The binder covers a broad, mostly helical surface of an AbiV family abortive infection protein from Stenotrophomonas. Part of this surface is hydrophobic, rich in phenylalanine, methionine and valine, and part mixes aromatic side chains with acidic and basic ones. The binder is a helical minibinder of 88 residues. Every structure and outcome described here is computed, and none has been measured.

Target sequence: MDLKPEITARVRCFIKGAEMIHFNAAALYREALILRAAGAFARASVLHQISMEECSKVDTIGAVVVSILAGQEVDEASLTKNFRDHKAKNYANAYNAEPTDEEHSARERRDWEAAQAAFRKFQKDFHKSMNDIKKAGLYVDYNDGTFSAPVDTVNEAMSIACMQLNADFLRRGEDFIRLMKRIGAEPDRYAKAFLAFFSNTEAMRLKDELDAEAIVQAIVEQMRHQLGGSG

Starting binder sequence: DDDDDDDDDVYELIVQLENAAQVLLDSARIAKDTGDFDDFADALEEVVTVVARAISAGVDPAKIRKKLAFALFRVLAILDRGDDDDDD

Each step makes substitutions in the running best, which at first is the starting design. Substituted residues always belong to the binder, and the partners they contact belong to the target.

The first step is F73N/R74F, in binder helix 3. F73 sits among target G62, V66, F176, L179 and M180, while R74 lies against Y95 and forms a salt bridge with D59. The calculation strongly disfavors the pair. The variant cannot be placed reliably on the target, so its contacts are unknown. Putting a small amide in a hydrophobic pocket and removing a charge pair could each contribute.

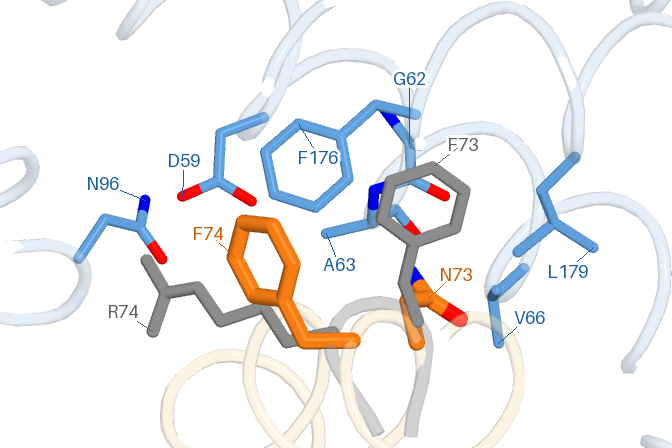
F73N/R74F laid onto the earlier design's pose, with old side chains gray, new ones orange and target residues, including D59, V66 and F176, blue. Here and below, any dashes link polar atoms that lie close in one sampled model; the text follows the consensus of the predictions, so the two can differ.

L72M/D84E changes a helix 3 leucine that touches target F194, F197 and M223, and a helix 4 aspartate that only grazes R182. It ranks worse. M72 keeps both phenylalanines but trades M223 for V66, and E84 finds no lasting partner. Flexible methionine may fill this hydrophobic site less well than leucine, though its effect is not isolated.

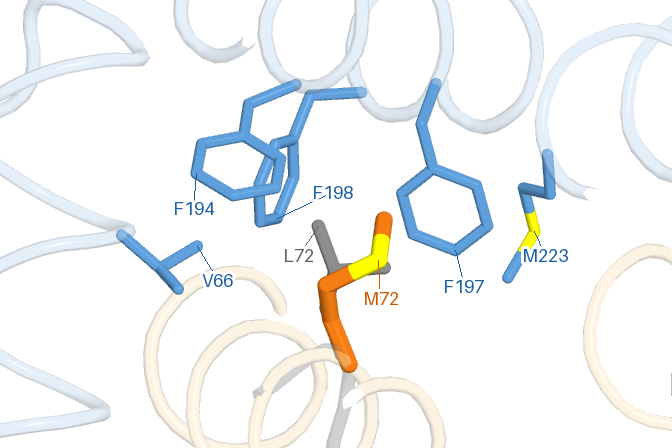
L72M among target V66, F194, F197, F198 and M223.

In R65K/R74K, two helix 3 arginines become lysines. R65 contacts target Q72 and F198 and pairs with E202, while R74 meets D59 and Y95. Computed binding goes down sharply. Both salt bridges survive and K74 gains a hydrogen bond to N96, but the lysines lose the aromatic partners F198 and Y95. Charge alone seems insufficient here, perhaps because arginine's flat guanidinium group also lies well against rings.

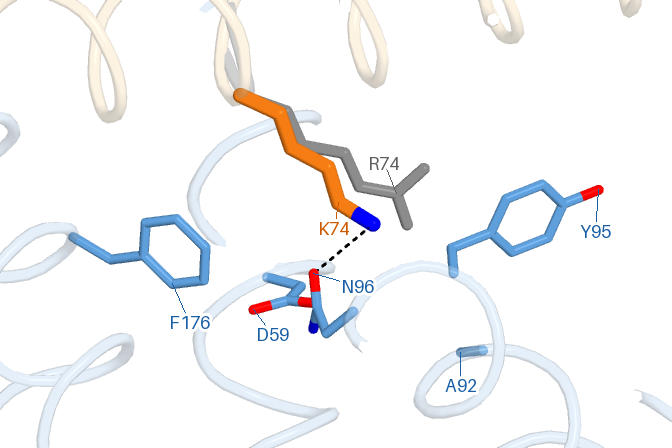
R74K beside target D59, Y95, N96 and F176.

L72F/F73Y enlarges neighboring residues: L72, against target F194, F197 and M223, and F73, in the pocket that includes G62 and F176. The change is predicted to be very damaging, and no dependable bound arrangement emerges. Crowding is a plausible cause, as is burial of the tyrosine hydroxyl among nonpolar groups.

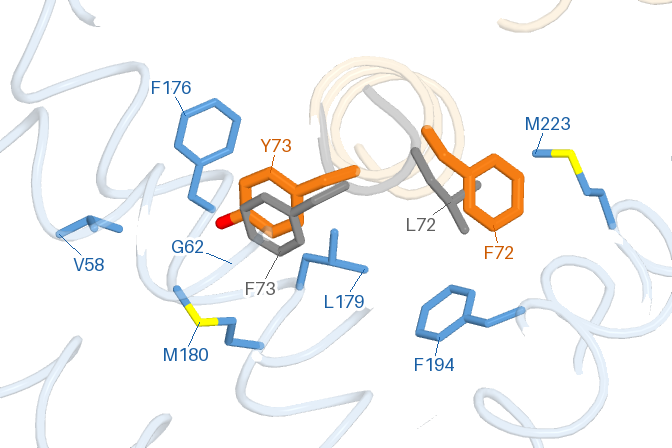
L72F/F73Y with target G62, F176, L179, M180, F194 and M223.

N19E/Q22L falls in helix 1, where N19 touches target Q116 and Q22 brushes Y95, E103, R107 and F119. The ranking hardly moves, and the starting design remains the running best. E19 forms a salt bridge with R107 and contacts A115 and Q116, while L22 settles against Y95 and F119. However, E19 also approaches target E103, and repulsion between the acids may cancel the gains.

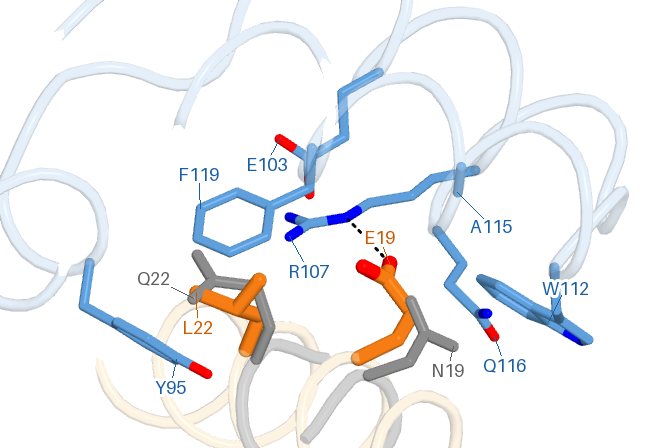
N19E/Q22L near target Y95, E103, R107, Q116 and F119.

The next step, Y11F/L68Q, replaces a helix 1 tyrosine with no stable contact and a helix 3 leucine resting on target F198. It is expected to hurt. F11 reaches R120, and Q68 keeps F198 while hydrogen bonding to T201, but binder R65 loses both F198 and its salt bridge with E202. A polar group at 68 may unsettle this edge of the hydrophobic surface.

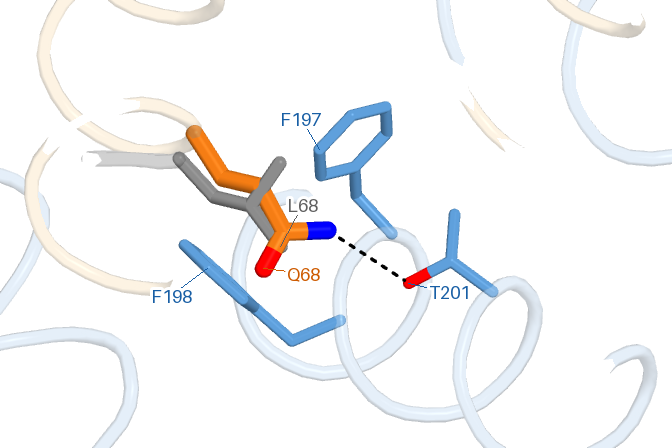
L68Q next to target F197, F198 and T201.

F37K/D88M alters a loop phenylalanine lying along target R224 and the terminal aspartate, which has no regular partner. The pair is predicted to be tolerated, and is not carried forward. Neither new residue holds a contact, the binder shifts, and its E45 leaves target V216. The contact made by F37 therefore appears dispensable.

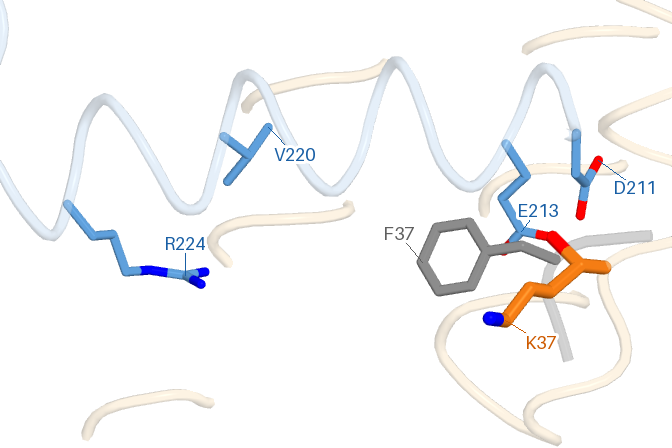
F37K with target D211, E213, V220 and R224.

N19F/F70Q adds a ring to helix 1 and removes one from helix 3. Beforehand, N19 touches target Q116, and F70 covers T60 and A63. The variant ranks better and becomes the running best. F19 spreads over W112, A115, Q116 and F119, while Q70 keeps A63 and hydrogen bonds to the side chain and backbone of D59. Binder E12 also gains polar contacts with Q116 and R120. Each substitution plausibly suits its surroundings, a ring among aromatics and an amide beside an acid, but their contributions cannot be separated.

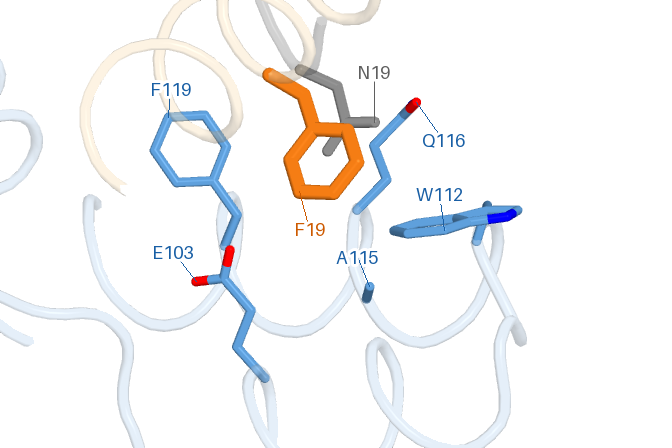
N19F alongside target W112, A115, Q116 and F119.

R29K/A71N is made on this new background. R29, in helix 1, hydrogen bonds to the backbone of target N96 and sits near the like charge of R172; A71, in helix 3, just reaches Y95. The result ranks far worse. K29 loses the hydrogen bond yet stays near R172, and N71 bonds to Y95. Lysine may retain the repulsion without the compensating bond, or asparagine may fit poorly in alanine's space.

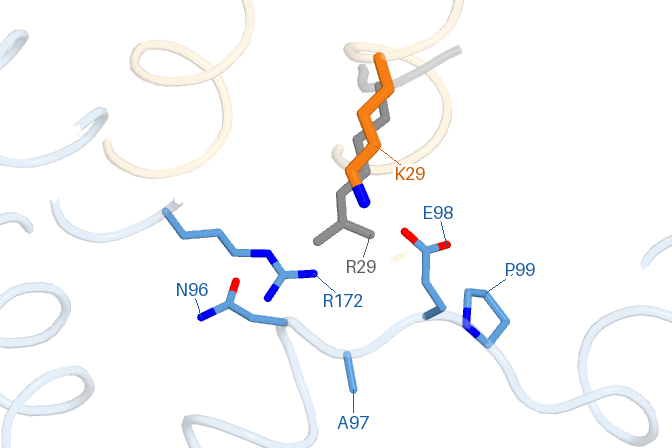
R29K near target N96, E98, P99 and R172.

F19N/A69G restores asparagine where F19 covers target W112, A115, Q116 and F119, and removes the helix 3 methyl group that meets V66. Computed binding falls steeply. N19 hydrogen bonds to R107 and the W112 backbone, while G69 makes only glancing contact with V66 and F198. Lost nonpolar contact at either site could matter, as could glycine's tendency to destabilize helices.

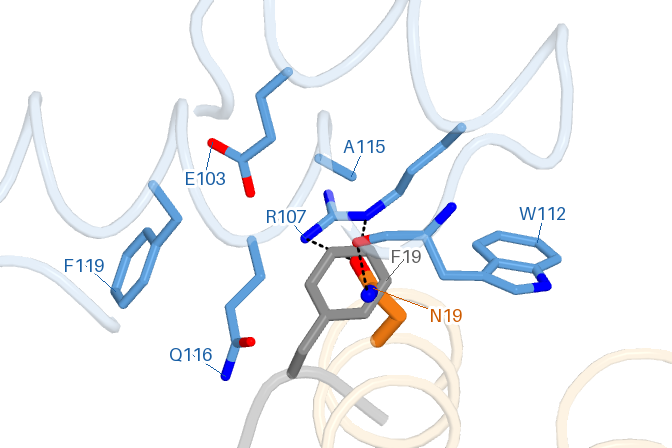
F19N with target R107, W112, Q116 and F119.

In R65K/L72F, the arginine being replaced now touches only target Q72, and the leucine meets F194, F197 and M223. The calculation disfavors the combination. Both new residues keep the same partners, so their contacts do not explain the decline. Farther away, binder L25 loses Y95 and binder E18 gains F119.

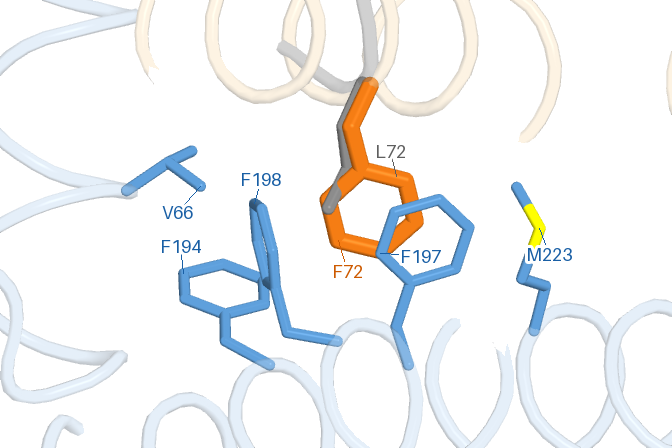
L72F amid target V66, F194, F197, F198 and M223.

V48F/R74Y puts rings in place of V48, a helix 2 residue touching target M204, and R74, the partner of D59 and Y95. Computed binding is essentially unchanged, and the running best stands. F48 adds T201 and I215, while Y74 hydrogen bonds to D59 and lies against Y95, N96 and F176. The salt bridge seems replaceable when a hydrogen bond and broad contact remain, although F48 could be masking a cost.

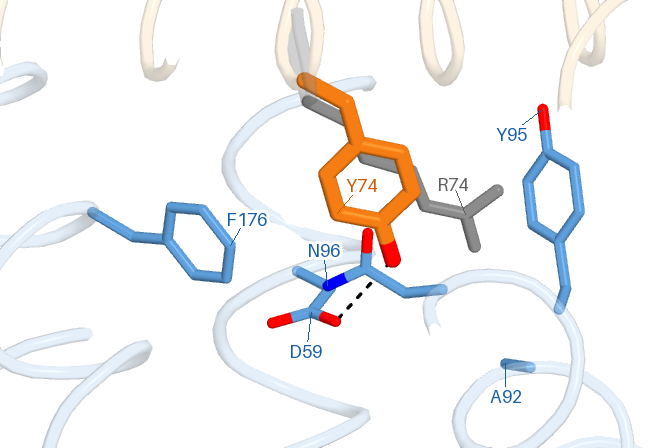
R74Y beside target D59, Y95, N96 and F176.

D26T/L72I changes a helix 1 aspartate that touches target P99 and pairs with R107, along with the leucine facing F194, F197 and M223. It ranks level with the running best and is set aside. T26 keeps P99 and hydrogen bonds to R107, and I72 exchanges M223 for F198. Each probably preserves enough of the original chemistry, polar at 26 and branched aliphatic at 72.

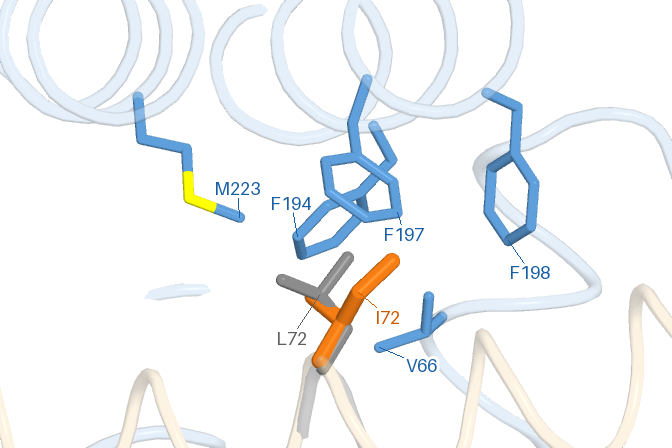
L72I among target F194, F197, F198 and M223.

Q16Y/F19N lies wholly in helix 1, where Q16 skims target Q116 and F19 covers W112, A115, Q116 and F119. The calculation has no clear preference, so the running best stays. The binder shifts, Y16 meets W112, and N19 again bonds to R107 and the W112 backbone. Tyrosine may make up for the lost ring. Alternatively, F19 may matter little, which would point to A69G as the main liability in F19N/A69G.

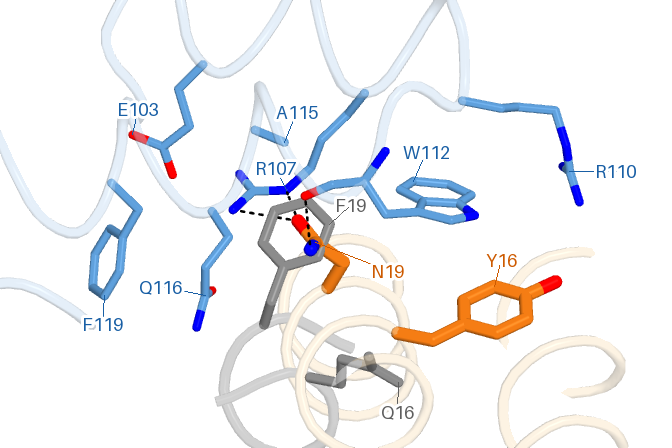
Q16Y/F19N near target R107, W112, Q116 and F119.

Q22R/A41D introduces charges in helices 1 and 2. Q22 now contacts target Y95 and F119, with its backbone hydrogen bonded to Y95, and A41 lightly touches V216 and V220. The pair is predicted to be advantageous and is carried into the running best. R22 keeps the glutamine's contacts, bonds to the backbones of Y95 and A97, and forms a salt bridge with E103. D41 pairs with R224. Matching the target's charges is the likely benefit, though either site could supply most of it.

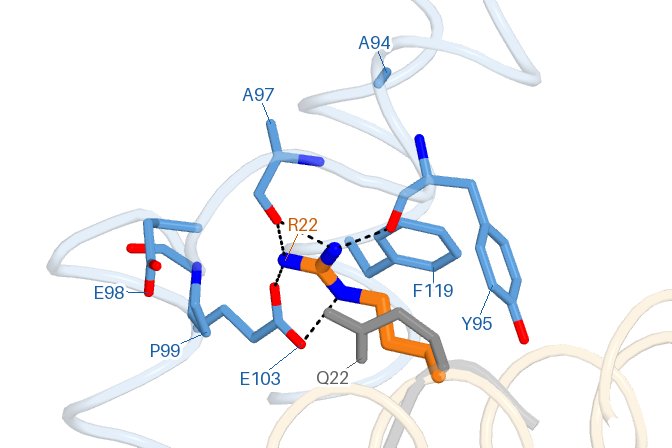
Q22R with target Y95, A97, E103 and F119.

V15Q/L76V follows, replacing a helix 1 valine against target Q116 and a helix 3 leucine against F194 and M223. It ranks about the same and is not kept. Q15 hydrogen bonds to R120, and V76 touches L179 and L227, while binder L79 and D80 lose L227. The contacts appear to be redistributed with little net effect.

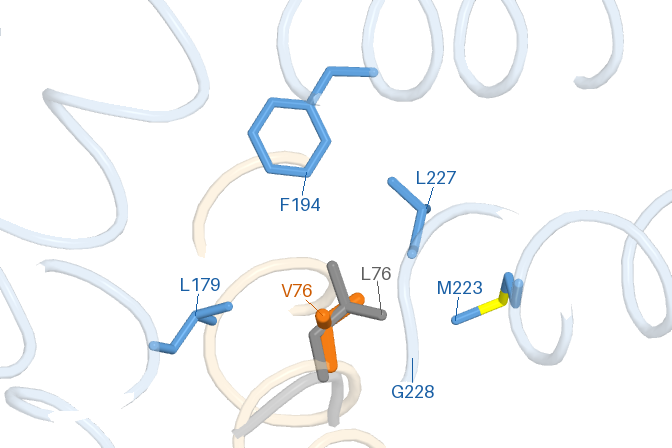
L76V near target L179, F194, M223 and L227.

R29S/E45K removes the arginine that bonds to the target N96 backbone near R172, and reverses the charge of a helix 2 residue touching V216. Computed binding holds steady, leaving the running best in place. S29 has no persistent contact, and K45 still touches V216. Unlike lysine at 29, serine sheds the repulsion along with the hydrogen bond, which may balance out.

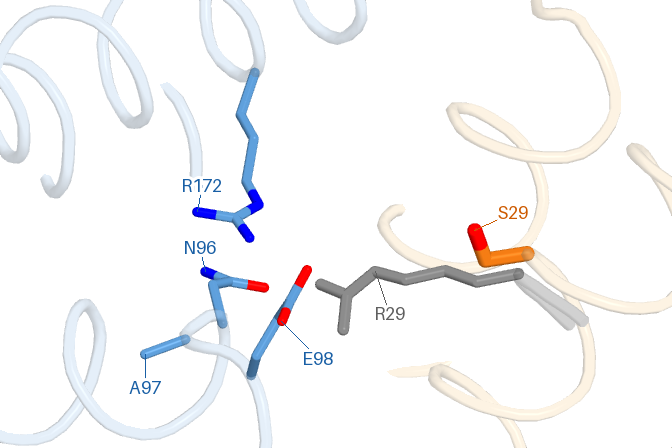
R29S with target N96, A97, E98 and R172.

V59K/G82P changes two loop residues, neither in sustained contact with the target. The substitutions are predicted to be neutral and are not adopted. K59 remains without a partner, and P82 meets target R178. That contact lies at the rim of the interface and presumably adds little.

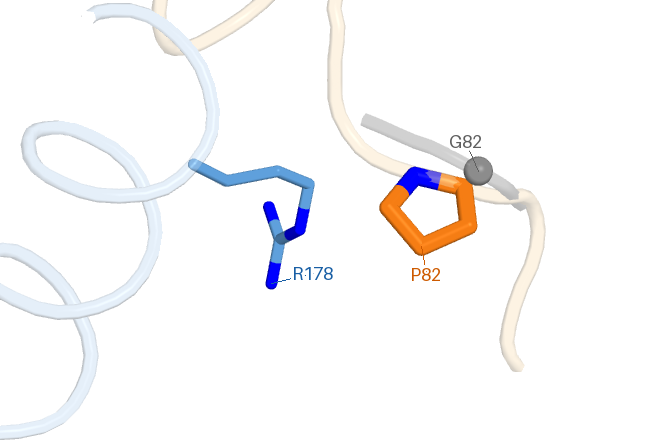
G82P beside target R178.

The overall best design carries N19F/Q22R/A41D/F70Q. It ranks far better than the start, and its interface is predicted with confidence.

Final binder sequence: DDDDDDDDDVYELIVQLEFAARVLLDSARIAKDTGDFDDFDDALEEVVTVVARAISAGVDPAKIRKKLAQALFRVLAILDRGDDDDDD

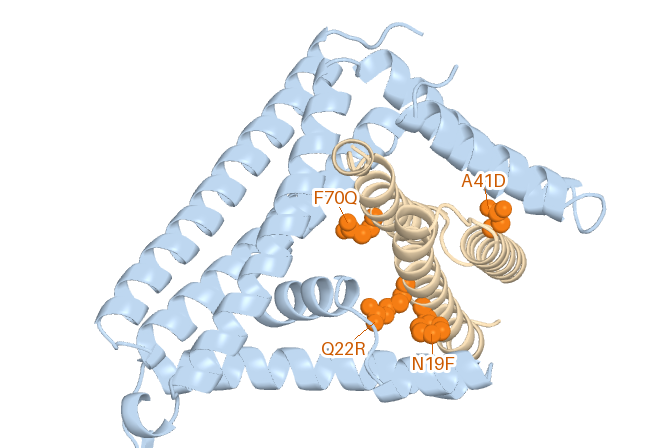
The final complex, with the target pale blue, the binder pale orange and side chains that differ from the start shown as orange spheres.

The predictions favor a binder whose helix 3 fits closely into the target's hydrophobic surface. Binder F73 occupies the pocket of target G62, V66, F176, L179 and M180, and a branched aliphatic residue at 72, leucine or isoleucine, meets F194 and F197. Binder L68 and A69 extend this nonpolar face to F198 and V66. Beside it, target D59 takes a hydrogen bond donor at binder position 70 and a large, flat donor at 74, either arginine or tyrosine.

On helix 1, the favored design sets a ring at 19 against target A115, Q116 and F119, an arginine at 22 toward E103 and the nearby backbone, and a polar residue at 26 toward R107. Helix 2 supplies nonpolar side chains to target M204, V216 and V220, and an aspartate at 41 to R224. Binder positions 37, 45, 59, 82 and 88 appear permissive.

Because the substitutions come in pairs, preferences at single positions remain inferences. With that caution, the predictions favor avoiding asparagine or tyrosine at binder position 73, methionine or phenylalanine at 72, glutamine at 68, glycine at 69, asparagine at 71, and lysine in place of arginine at 29, 65 or 74.